# A minibinder against a Jannaschia response regulator

A phenylalanine stands out on one helix of the target, a response regulator from an uncultured Jannaschia species. Leucines and a valine surround it in a nonpolar patch, bordered by charged residues and loops. A 94-residue minibinder lies across this site, chiefly with its helices 3 and 4. None of these binders has been made or tested, so all structures and binding effects are computed predictions.

Target sequence: MVSLRPLEGKRVLLAEDETLVALFLARFLGKQGAEVLTIASLEQGRKLDVDTFDHAVLDVCLDDGEVYPLARRLEQAGVPIVFHTGYGDTLRELRTFADAVILTKPAHGAAILAAIQSQAVDVLDVAEAGSS

Starting binder: MNDFEEIIKLQRQIISELKSGSDEEFIEENLKEFLEYLKKIKDREEEIEFIYKIIKDIYIIFKELEDEDEDFREKIYKLIIKKLEELIKKLENQ

Each step mutates the template, the best binder so far, and is compared with it.

## The nonpolar patch and its rim

Problem 1. Estimate whether mutating the binder's isoleucine 61 to threonine improves, impairs or maintains binding.

Solution. It likely impairs binding severely. In the template, Ile61 on helix 3 rests against the target's Leu20, Val21 and Phe24. The variant cannot be placed reliably on the target. Threonine is smaller and carries a hydroxyl, probably a poor match for so oily a surface. The template stays.

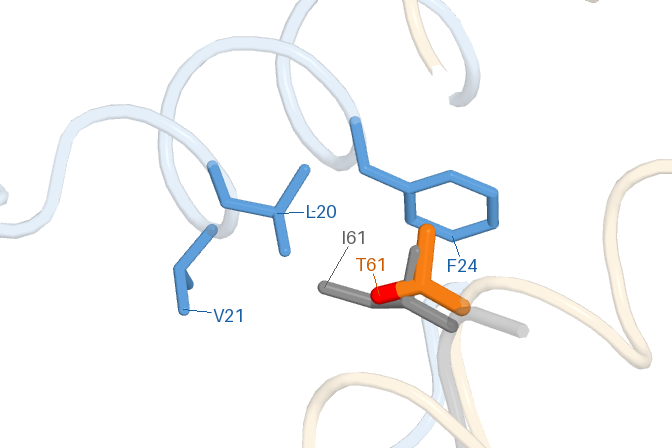
Binder isoleucine 61 to threonine beside Leu20, Val21 and Phe24, with the old side chain gray, the new one orange and target residues blue. Dashes in these pictures mark polar contacts in a single prediction; some don't hold up in repeat predictions, and the text doesn't count them.

Problem 2. Explain what mutating glutamate 68 to aspartate, isoleucine 76 to valine and leucine 79 to lysine does to binding.

Solution. Predicted binding is about unchanged, so the template stays. In the binder's loop, the shorter Asp68 keeps the salt bridge to target Lys31 but loses that to Arg27. On helix 4, Val76 only grazes target Leu20 and Leu23, whereas isoleucine sits against Leu20. Lys79 keeps the Leu20 contact and reaches Leu23, which binder Lys75 lets go. Lysine's hydrocarbon stem may stand in for leucine here.

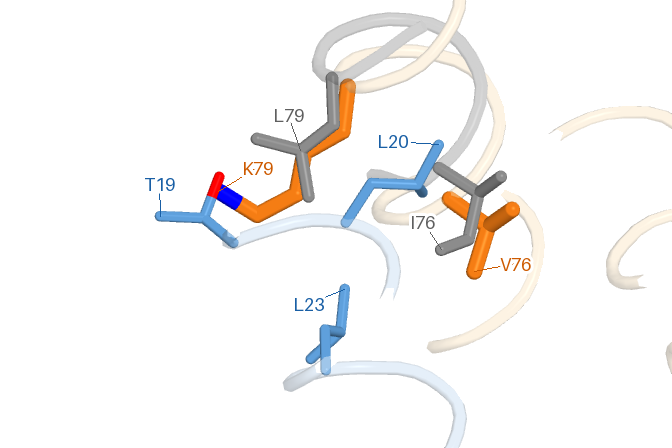
Binder leucine 79 to lysine and isoleucine 76 to valine, with target Thr19, Leu20 and Leu23.

Problem 3. Does mutating glutamate 64 to asparagine leave the binder's affinity intact?

Solution. Yes, predicted affinity is essentially intact, and the template stays. Glu64 on helix 3 leans on target Phe24 and hydrogen-bonds to His108. Asparagine keeps only the Phe24 contact, suggesting that the hydrogen bond adds little.

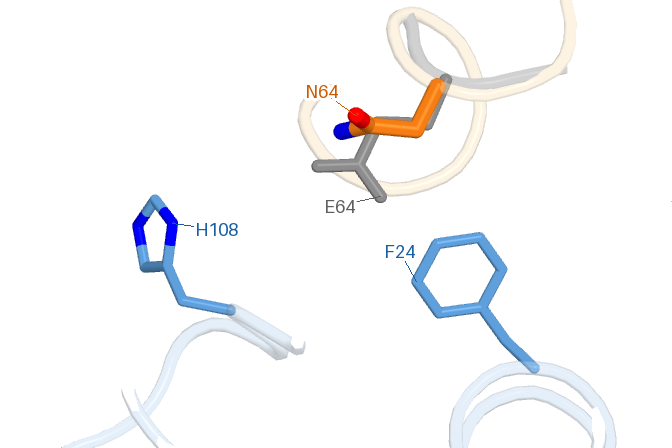
Binder glutamate 64 to asparagine, with target Phe24 and His108.

## The target's loops and charged edge

Problem 4. Can you tell whether mutating lysine 53 to glutamine damages the interface?

Solution. No damage is predicted: binding likely benefits, and this variant becomes the template. Lys53 on helix 3 lies against target Tyr87 and hydrogen-bonds to its backbone, while Gln53 holds no lasting contact. Elsewhere, binder Asp57 gains target Pro106 and binder Glu64 loses its bond to His108. These contacts do not readily explain the gain.

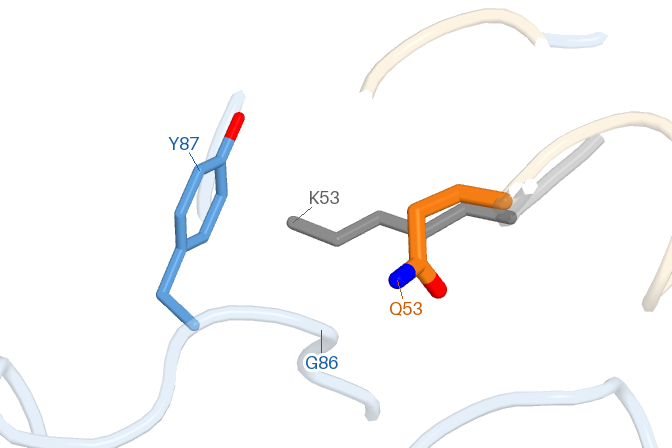
Binder lysine 53 to glutamine, with target Gly86 and Tyr87.

Problem 5. In the model, does mutating isoleucine 60 to lysine, aspartate 67 to glutamate and aspartate 69 to lysine tighten or loosen the complex?

Solution. It loosens the modelled complex greatly, leaving no dependable binding arrangement, and the template stays. There, Ile60 covers target Pro106 and His108, Asp67 brushes Lys31, and Asp69 forms a salt bridge with Arg27. A charge at 60 could spoil the packing, and a lysine at 69 could repel the arginine, but this step cannot apportion blame.

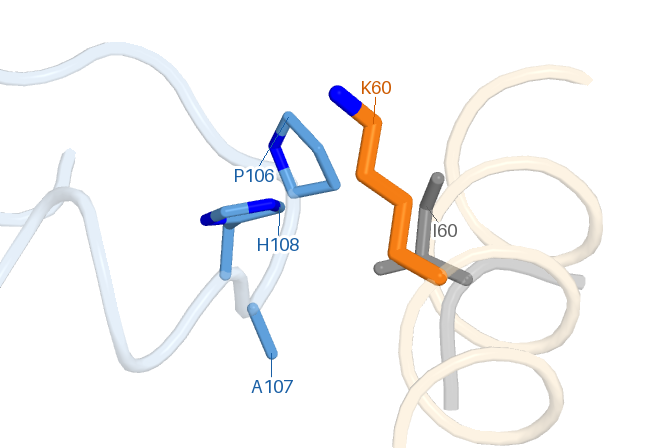
Binder isoleucine 60 to lysine, with target Pro106, Ala107 and His108.

## Helix 4 and the supporting helices

Problem 6. Is the variant with phenylalanine 72 to aspartate and isoleucine 80 to methionine a poorer binder than the template?

Solution. Yes, it is predicted to be far poorer, and is dropped. In the template, Phe72 spans target Leu23, Phe24 and Arg27, and Ile80 touches Leu20. The variant has no trustworthy placement. Trading a large ring for a small, charged group against nonpolar residues is a plausible cause, though Met80 may contribute.

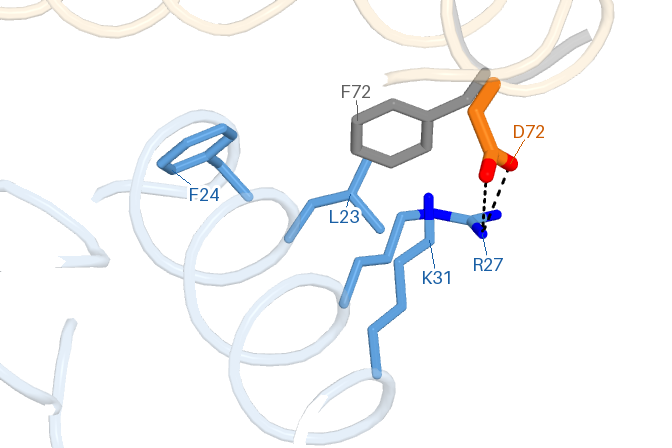
Binder phenylalanine 72 to aspartate, with target Leu23, Phe24, Arg27 and Lys31.

Problem 7. Estimate whether mutating aspartate 3 to tyrosine and aspartate 43 to asparagine improves, impairs or maintains binding.

Solution. It likely maintains binding, and the template stays. These positions, on binder helices 1 and 2, have no regular contact with the target before or after. Binder Glu68 settles against target Arg27 and binder Lys83 loses some packing with Glu18, with no evident net effect.

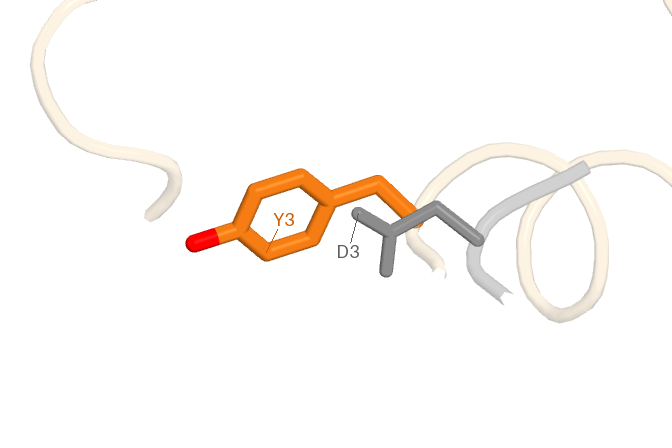
Binder aspartate 3 to tyrosine, with no target residue near enough to draw.

Problem 8. Explain what mutating lysine 75 to phenylalanine does to binding.

Solution. It sharply impairs predicted binding, so Lys75 stays. Both side chains lie against target Leu23 from helix 4. Meanwhile, binder Glu64 regains its bond to target His108 and binder Asp57 loses Pro106. These small shifts do not account for the drop, but an extra aromatic ring beside the patch is evidently no automatic benefit.

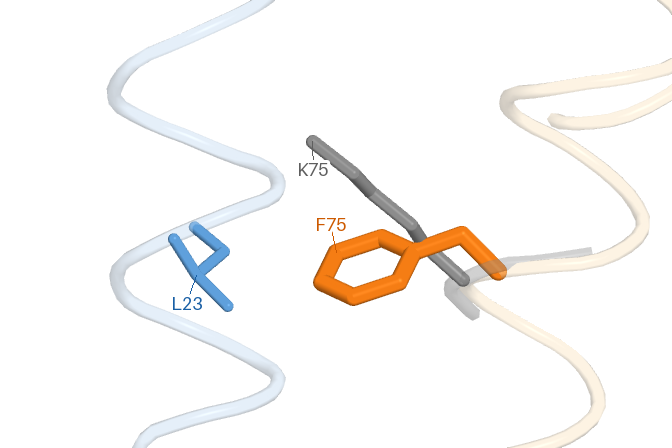
Binder lysine 75 to phenylalanine, with target Leu23.

Problem 9. Does mutating phenylalanine 72 to valine leave affinity intact?

Solution. No, predicted affinity drops steeply, and the template stays. The model finds no convincing way to seat the variant. Valine is nonpolar but probably too short to replace the ring across target Leu23, Phe24 and Arg27. Unlike step 6, this isolates position 72.

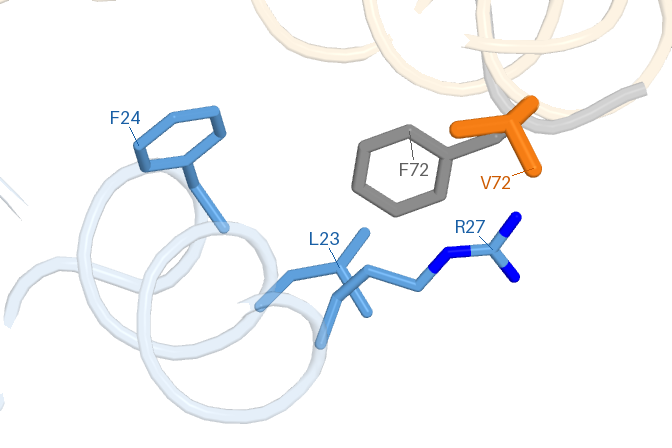
Binder phenylalanine 72 to valine, laid onto the template's pose, with target Leu23, Phe24 and Arg27.

Problem 10. Does mutating isoleucine 76 to methionine damage the interface?

Solution. No, it likely benefits binding, and Met76 enters the template. Isoleucine sits against target Leu20 alone, whereas methionine also reaches Leu23 and Phe24. Its longer, flexible chain appears to fill the space between helix 4 and the patch more completely.

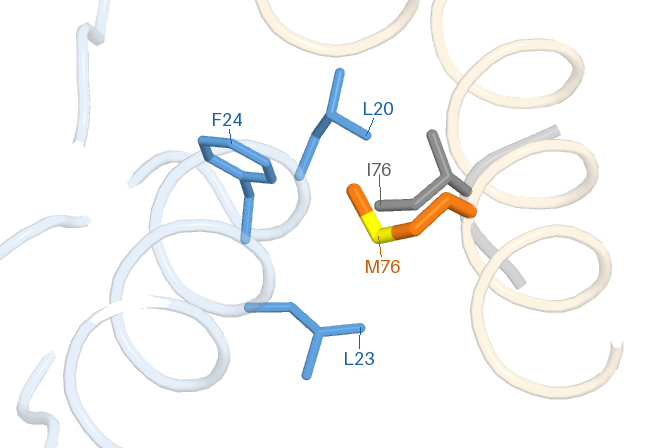
Binder isoleucine 76 to methionine, with target Leu20, Leu23 and Phe24.

Problem 11. In the model, does mutating phenylalanine 72 to leucine tighten or loosen the complex?

Solution. It loosens the modelled complex greatly, so Phe72 stays. In this template the ring touches target Leu23 and Arg27, and so does leucine, so the contact partners alone give no explanation. Together with the aspartate and valine results, this suggests a need for the ring's size and flat face.

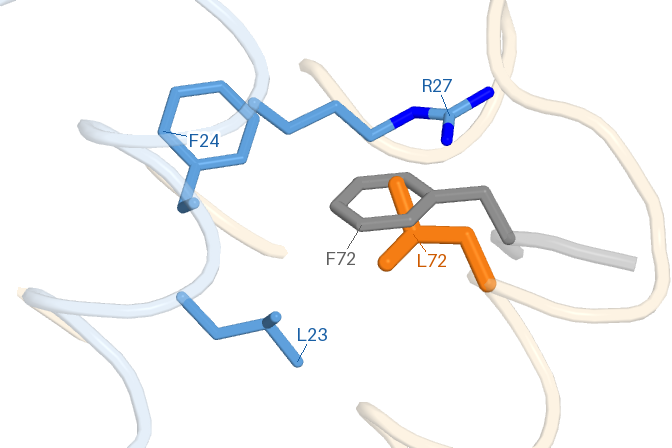
Binder phenylalanine 72 to leucine, with target Leu23, Phe24 and Arg27.

Problem 12. Is the variant with isoleucine 7 to serine and lysine 83 to valine a poorer binder than the template?

Solution. Yes, it is predicted to be much poorer, and is dropped. Lys83 on helix 4 forms a salt bridge with target Glu18, which valine merely skims. Binder Asp57 also loses a hydrogen bond to the backbone of target Ala107. Position 7 stays clear of the target, but serine might weaken the binder's own helix packing. Either mutation could be responsible.

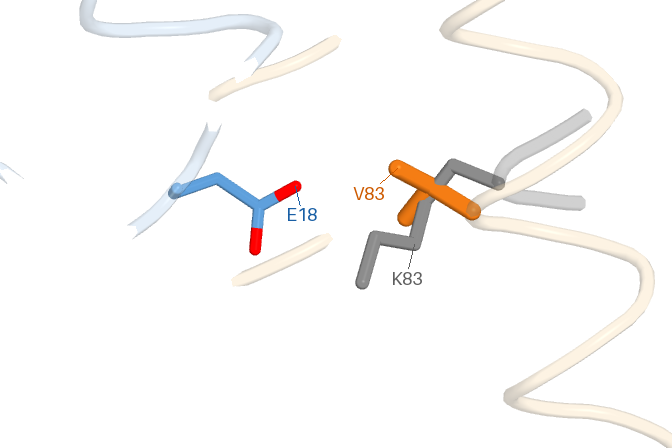
Binder lysine 83 to valine, with target Glu18.

## Helices 3 and 4 side by side

Problem 13. Estimate whether mutating phenylalanine 34 to leucine, isoleucine 60 to leucine and lysine 83 to valine improves, impairs or maintains binding.

Solution. It likely impairs binding severely, and the template stays. The variant's position on the target is too uncertain to read contacts from. Phe34 on helix 2 lies outside the interface, but Lys83's bridge to target Glu18 is removed, and leucine branches differently from the isoleucine that fits against target Pro106 and His108. Their separate effects are unresolved.

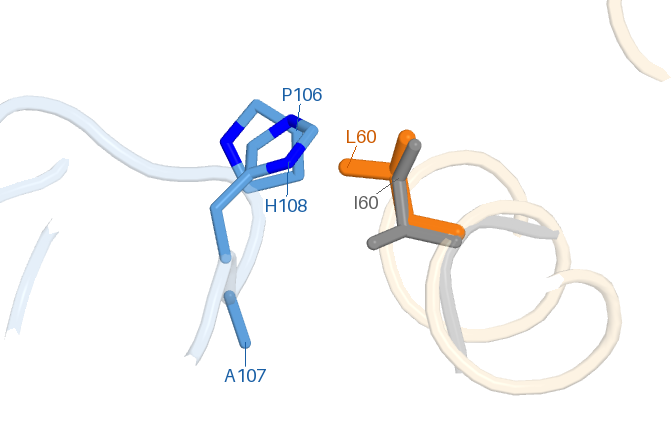
Binder isoleucine 60 to leucine, laid onto the template's pose, with target Pro106, Ala107 and His108.

Problem 14. Explain what mutating phenylalanine 34 to leucine, isoleucine 54 to lysine and lysine 83 to valine does to binding.

Solution. It enhances predicted binding, and all three mutations enter the template. Position 54 on helix 3 goes from no stable target contact to a salt bridge with Glu18, taking over from Lys83. Val83 now rests on target Leu20, and Leu34 remains outside the interface. The gain comes even though binder Glu86 approaches the like-charged Glu18.

Leu34 and Val83 are therefore acceptable in this setting. Step 13 may suffer from Leu60, from leaving Glu18 without a partner, or from both.

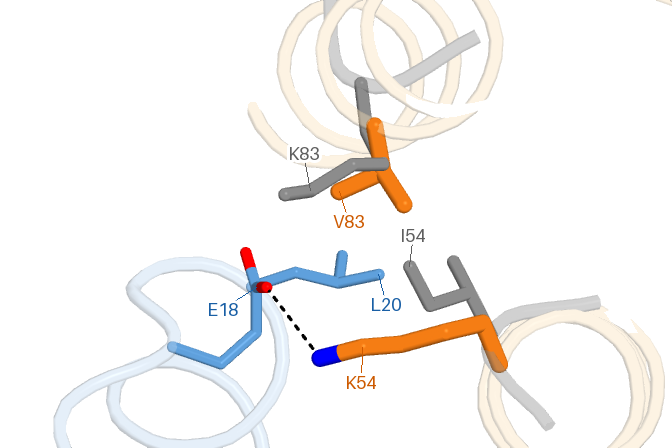
Binder lysine 83 to valine and isoleucine 54 to lysine, with target Glu18 and Leu20.

Problem 15. Does mutating isoleucine 61 to methionine, methionine 76 to lysine and isoleucine 80 to leucine leave affinity intact?

Solution. No, predicted affinity falls a long way, and the template stays. Met61 keeps target Val21 and Phe24 but loses Leu20. Lys76 retains only Phe24, giving up Leu20 and Leu23, and Leu80 hardly reaches Leu20.

The interface also shifts: binder Ile58 meets target Leu20, binder Phe62 meets Phe24, and binder Glu64 moves from Phe24 to Phe28. Binder Ile60 loses target Pro106, and binder Glu68 its bridge to Arg27. Poorer packing around Leu20 and a charge in the patch are both plausible causes.

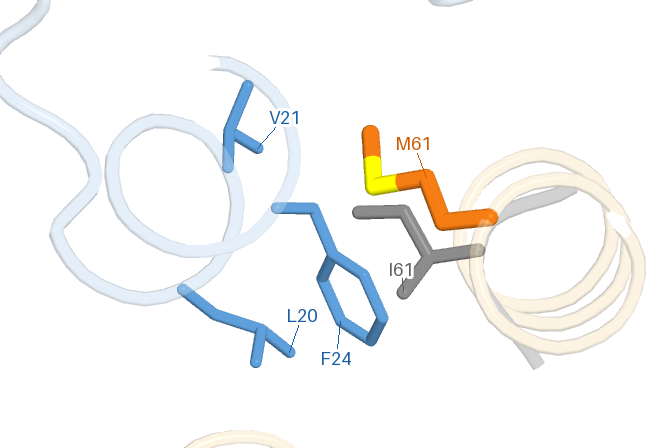
Binder isoleucine 61 to methionine, with target Leu20, Val21 and Phe24.

## The margins of the site

Problem 16. Can you tell whether mutating aspartate 57 to serine damages the interface?

Solution. Binding likely holds at about the same level, and the template stays. Asp57 on helix 3 touches target Val21 and Pro106, while the smaller serine keeps only Pro106. Binder Glu86 also moves away from target Glu18. The charge at 57 seems dispensable.

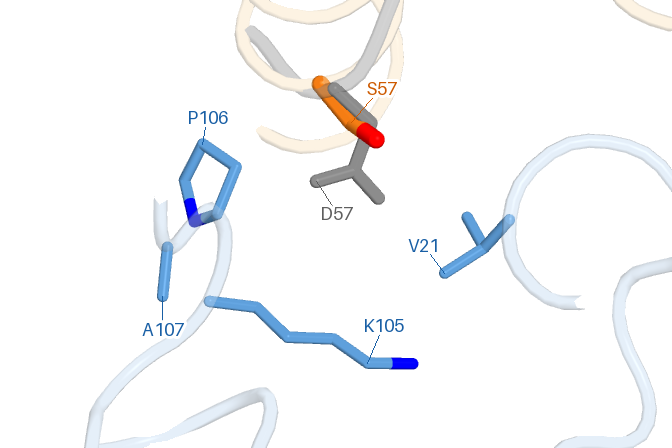
Binder aspartate 57 to serine, with target Val21, Lys105, Pro106 and Ala107.

Problem 17. In the model, does mutating leucine 79 to alanine tighten or loosen the complex?

Solution. It loosens the modelled complex, so Leu79 stays. Leucine now covers target Thr19, Leu20 and Leu23, whereas alanine reaches only Leu20. Binder Phe72 also loses Leu23, and the easing of binder Glu86 away from target Glu18 does not compensate. Since lysine is tolerated here in step 2, side-chain length may matter more than being wholly nonpolar.

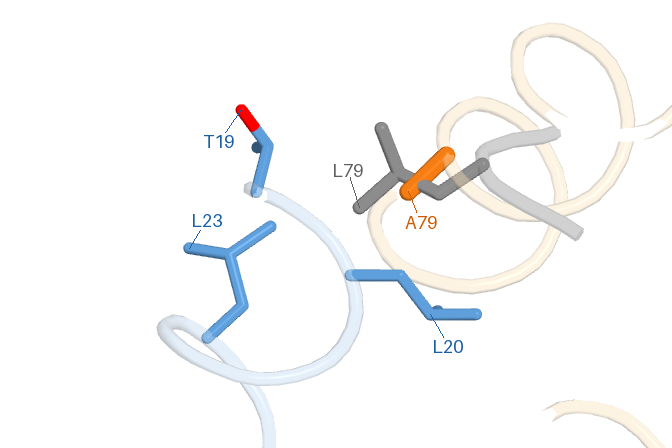
Binder leucine 79 to alanine, with target Thr19, Leu20 and Leu23.

Problem 18. Is the variant with glutamate 49 to glutamine and lysine 56 to glutamine a poorer binder than the template?

Solution. No, it is predicted to be a better binder, and becomes the template. Both helix 3 positions keep their partners, 49 against target Tyr87 and 56 against Pro106, while binder Gln53 gains a hydrogen bond to the Tyr87 backbone. Neutral amides may suit these loops, and Gln56 removes a positive charge near target Lys105, but neither mutation is tested alone.

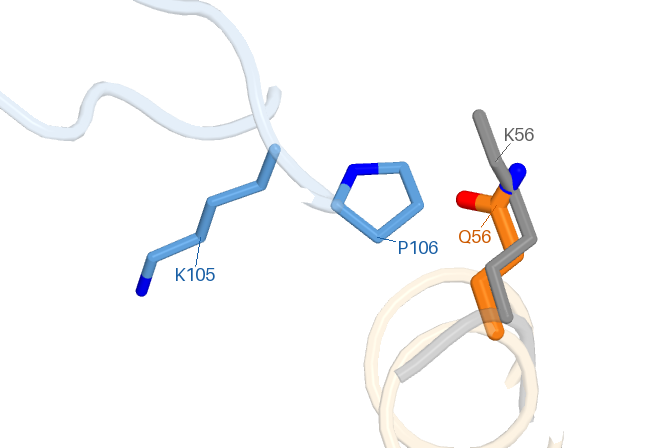
Binder lysine 56 to glutamine, with target Lys105 and Pro106.

## What the target wants from a binder

The step 18 design is the best overall, with a confidently modelled interface and far better predicted binding than the start. It carries Leu34, Gln49, Gln53, Lys54, Gln56, Met76 and Val83.

Final binder: MNDFEEIIKLQRQIISELKSGSDEEFIEENLKELLEYLKKIKDREEEIQFIYQKIQDIYIIFKELEDEDEDFREKMYKLIIKVLEELIKKLENQ

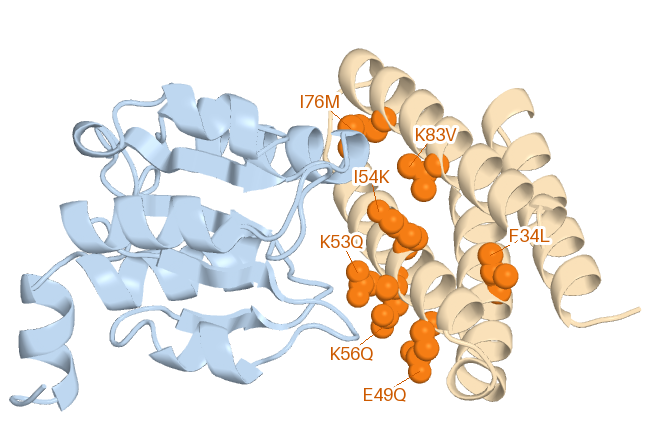
The whole final complex, with the target pale blue, the binder pale orange and the side chains that differ from the start as orange spheres.

The predictions favor close nonpolar packing over the target's Leu20, Val21, Leu23 and Phe24. On the binder, that means isoleucine at 61, an aromatic ring at 72, methionine's reach at 76 and a side chain longer than alanine at 79. Ile60, against target Pro106 and His108, and Ile80, against Leu20, are worth keeping, although their replacements appear only alongside other mutations.

Around the patch, the predictions favor a lysine paired with target Glu18, best seen at binder position 54 with valine at 83, and glutamines at 49, 53 and 56 facing the Tyr87 and Pro106 loops. The best design also keeps acidic residues at 68 and 69 opposite target Arg27 and Lys31. Binder positions 57 and 64 accept smaller, neutral side chains.

The models argue against shrinking the binder's central nonpolar residues, putting polar or charged groups at 61, 72 or 76, and placing phenylalanine at 75.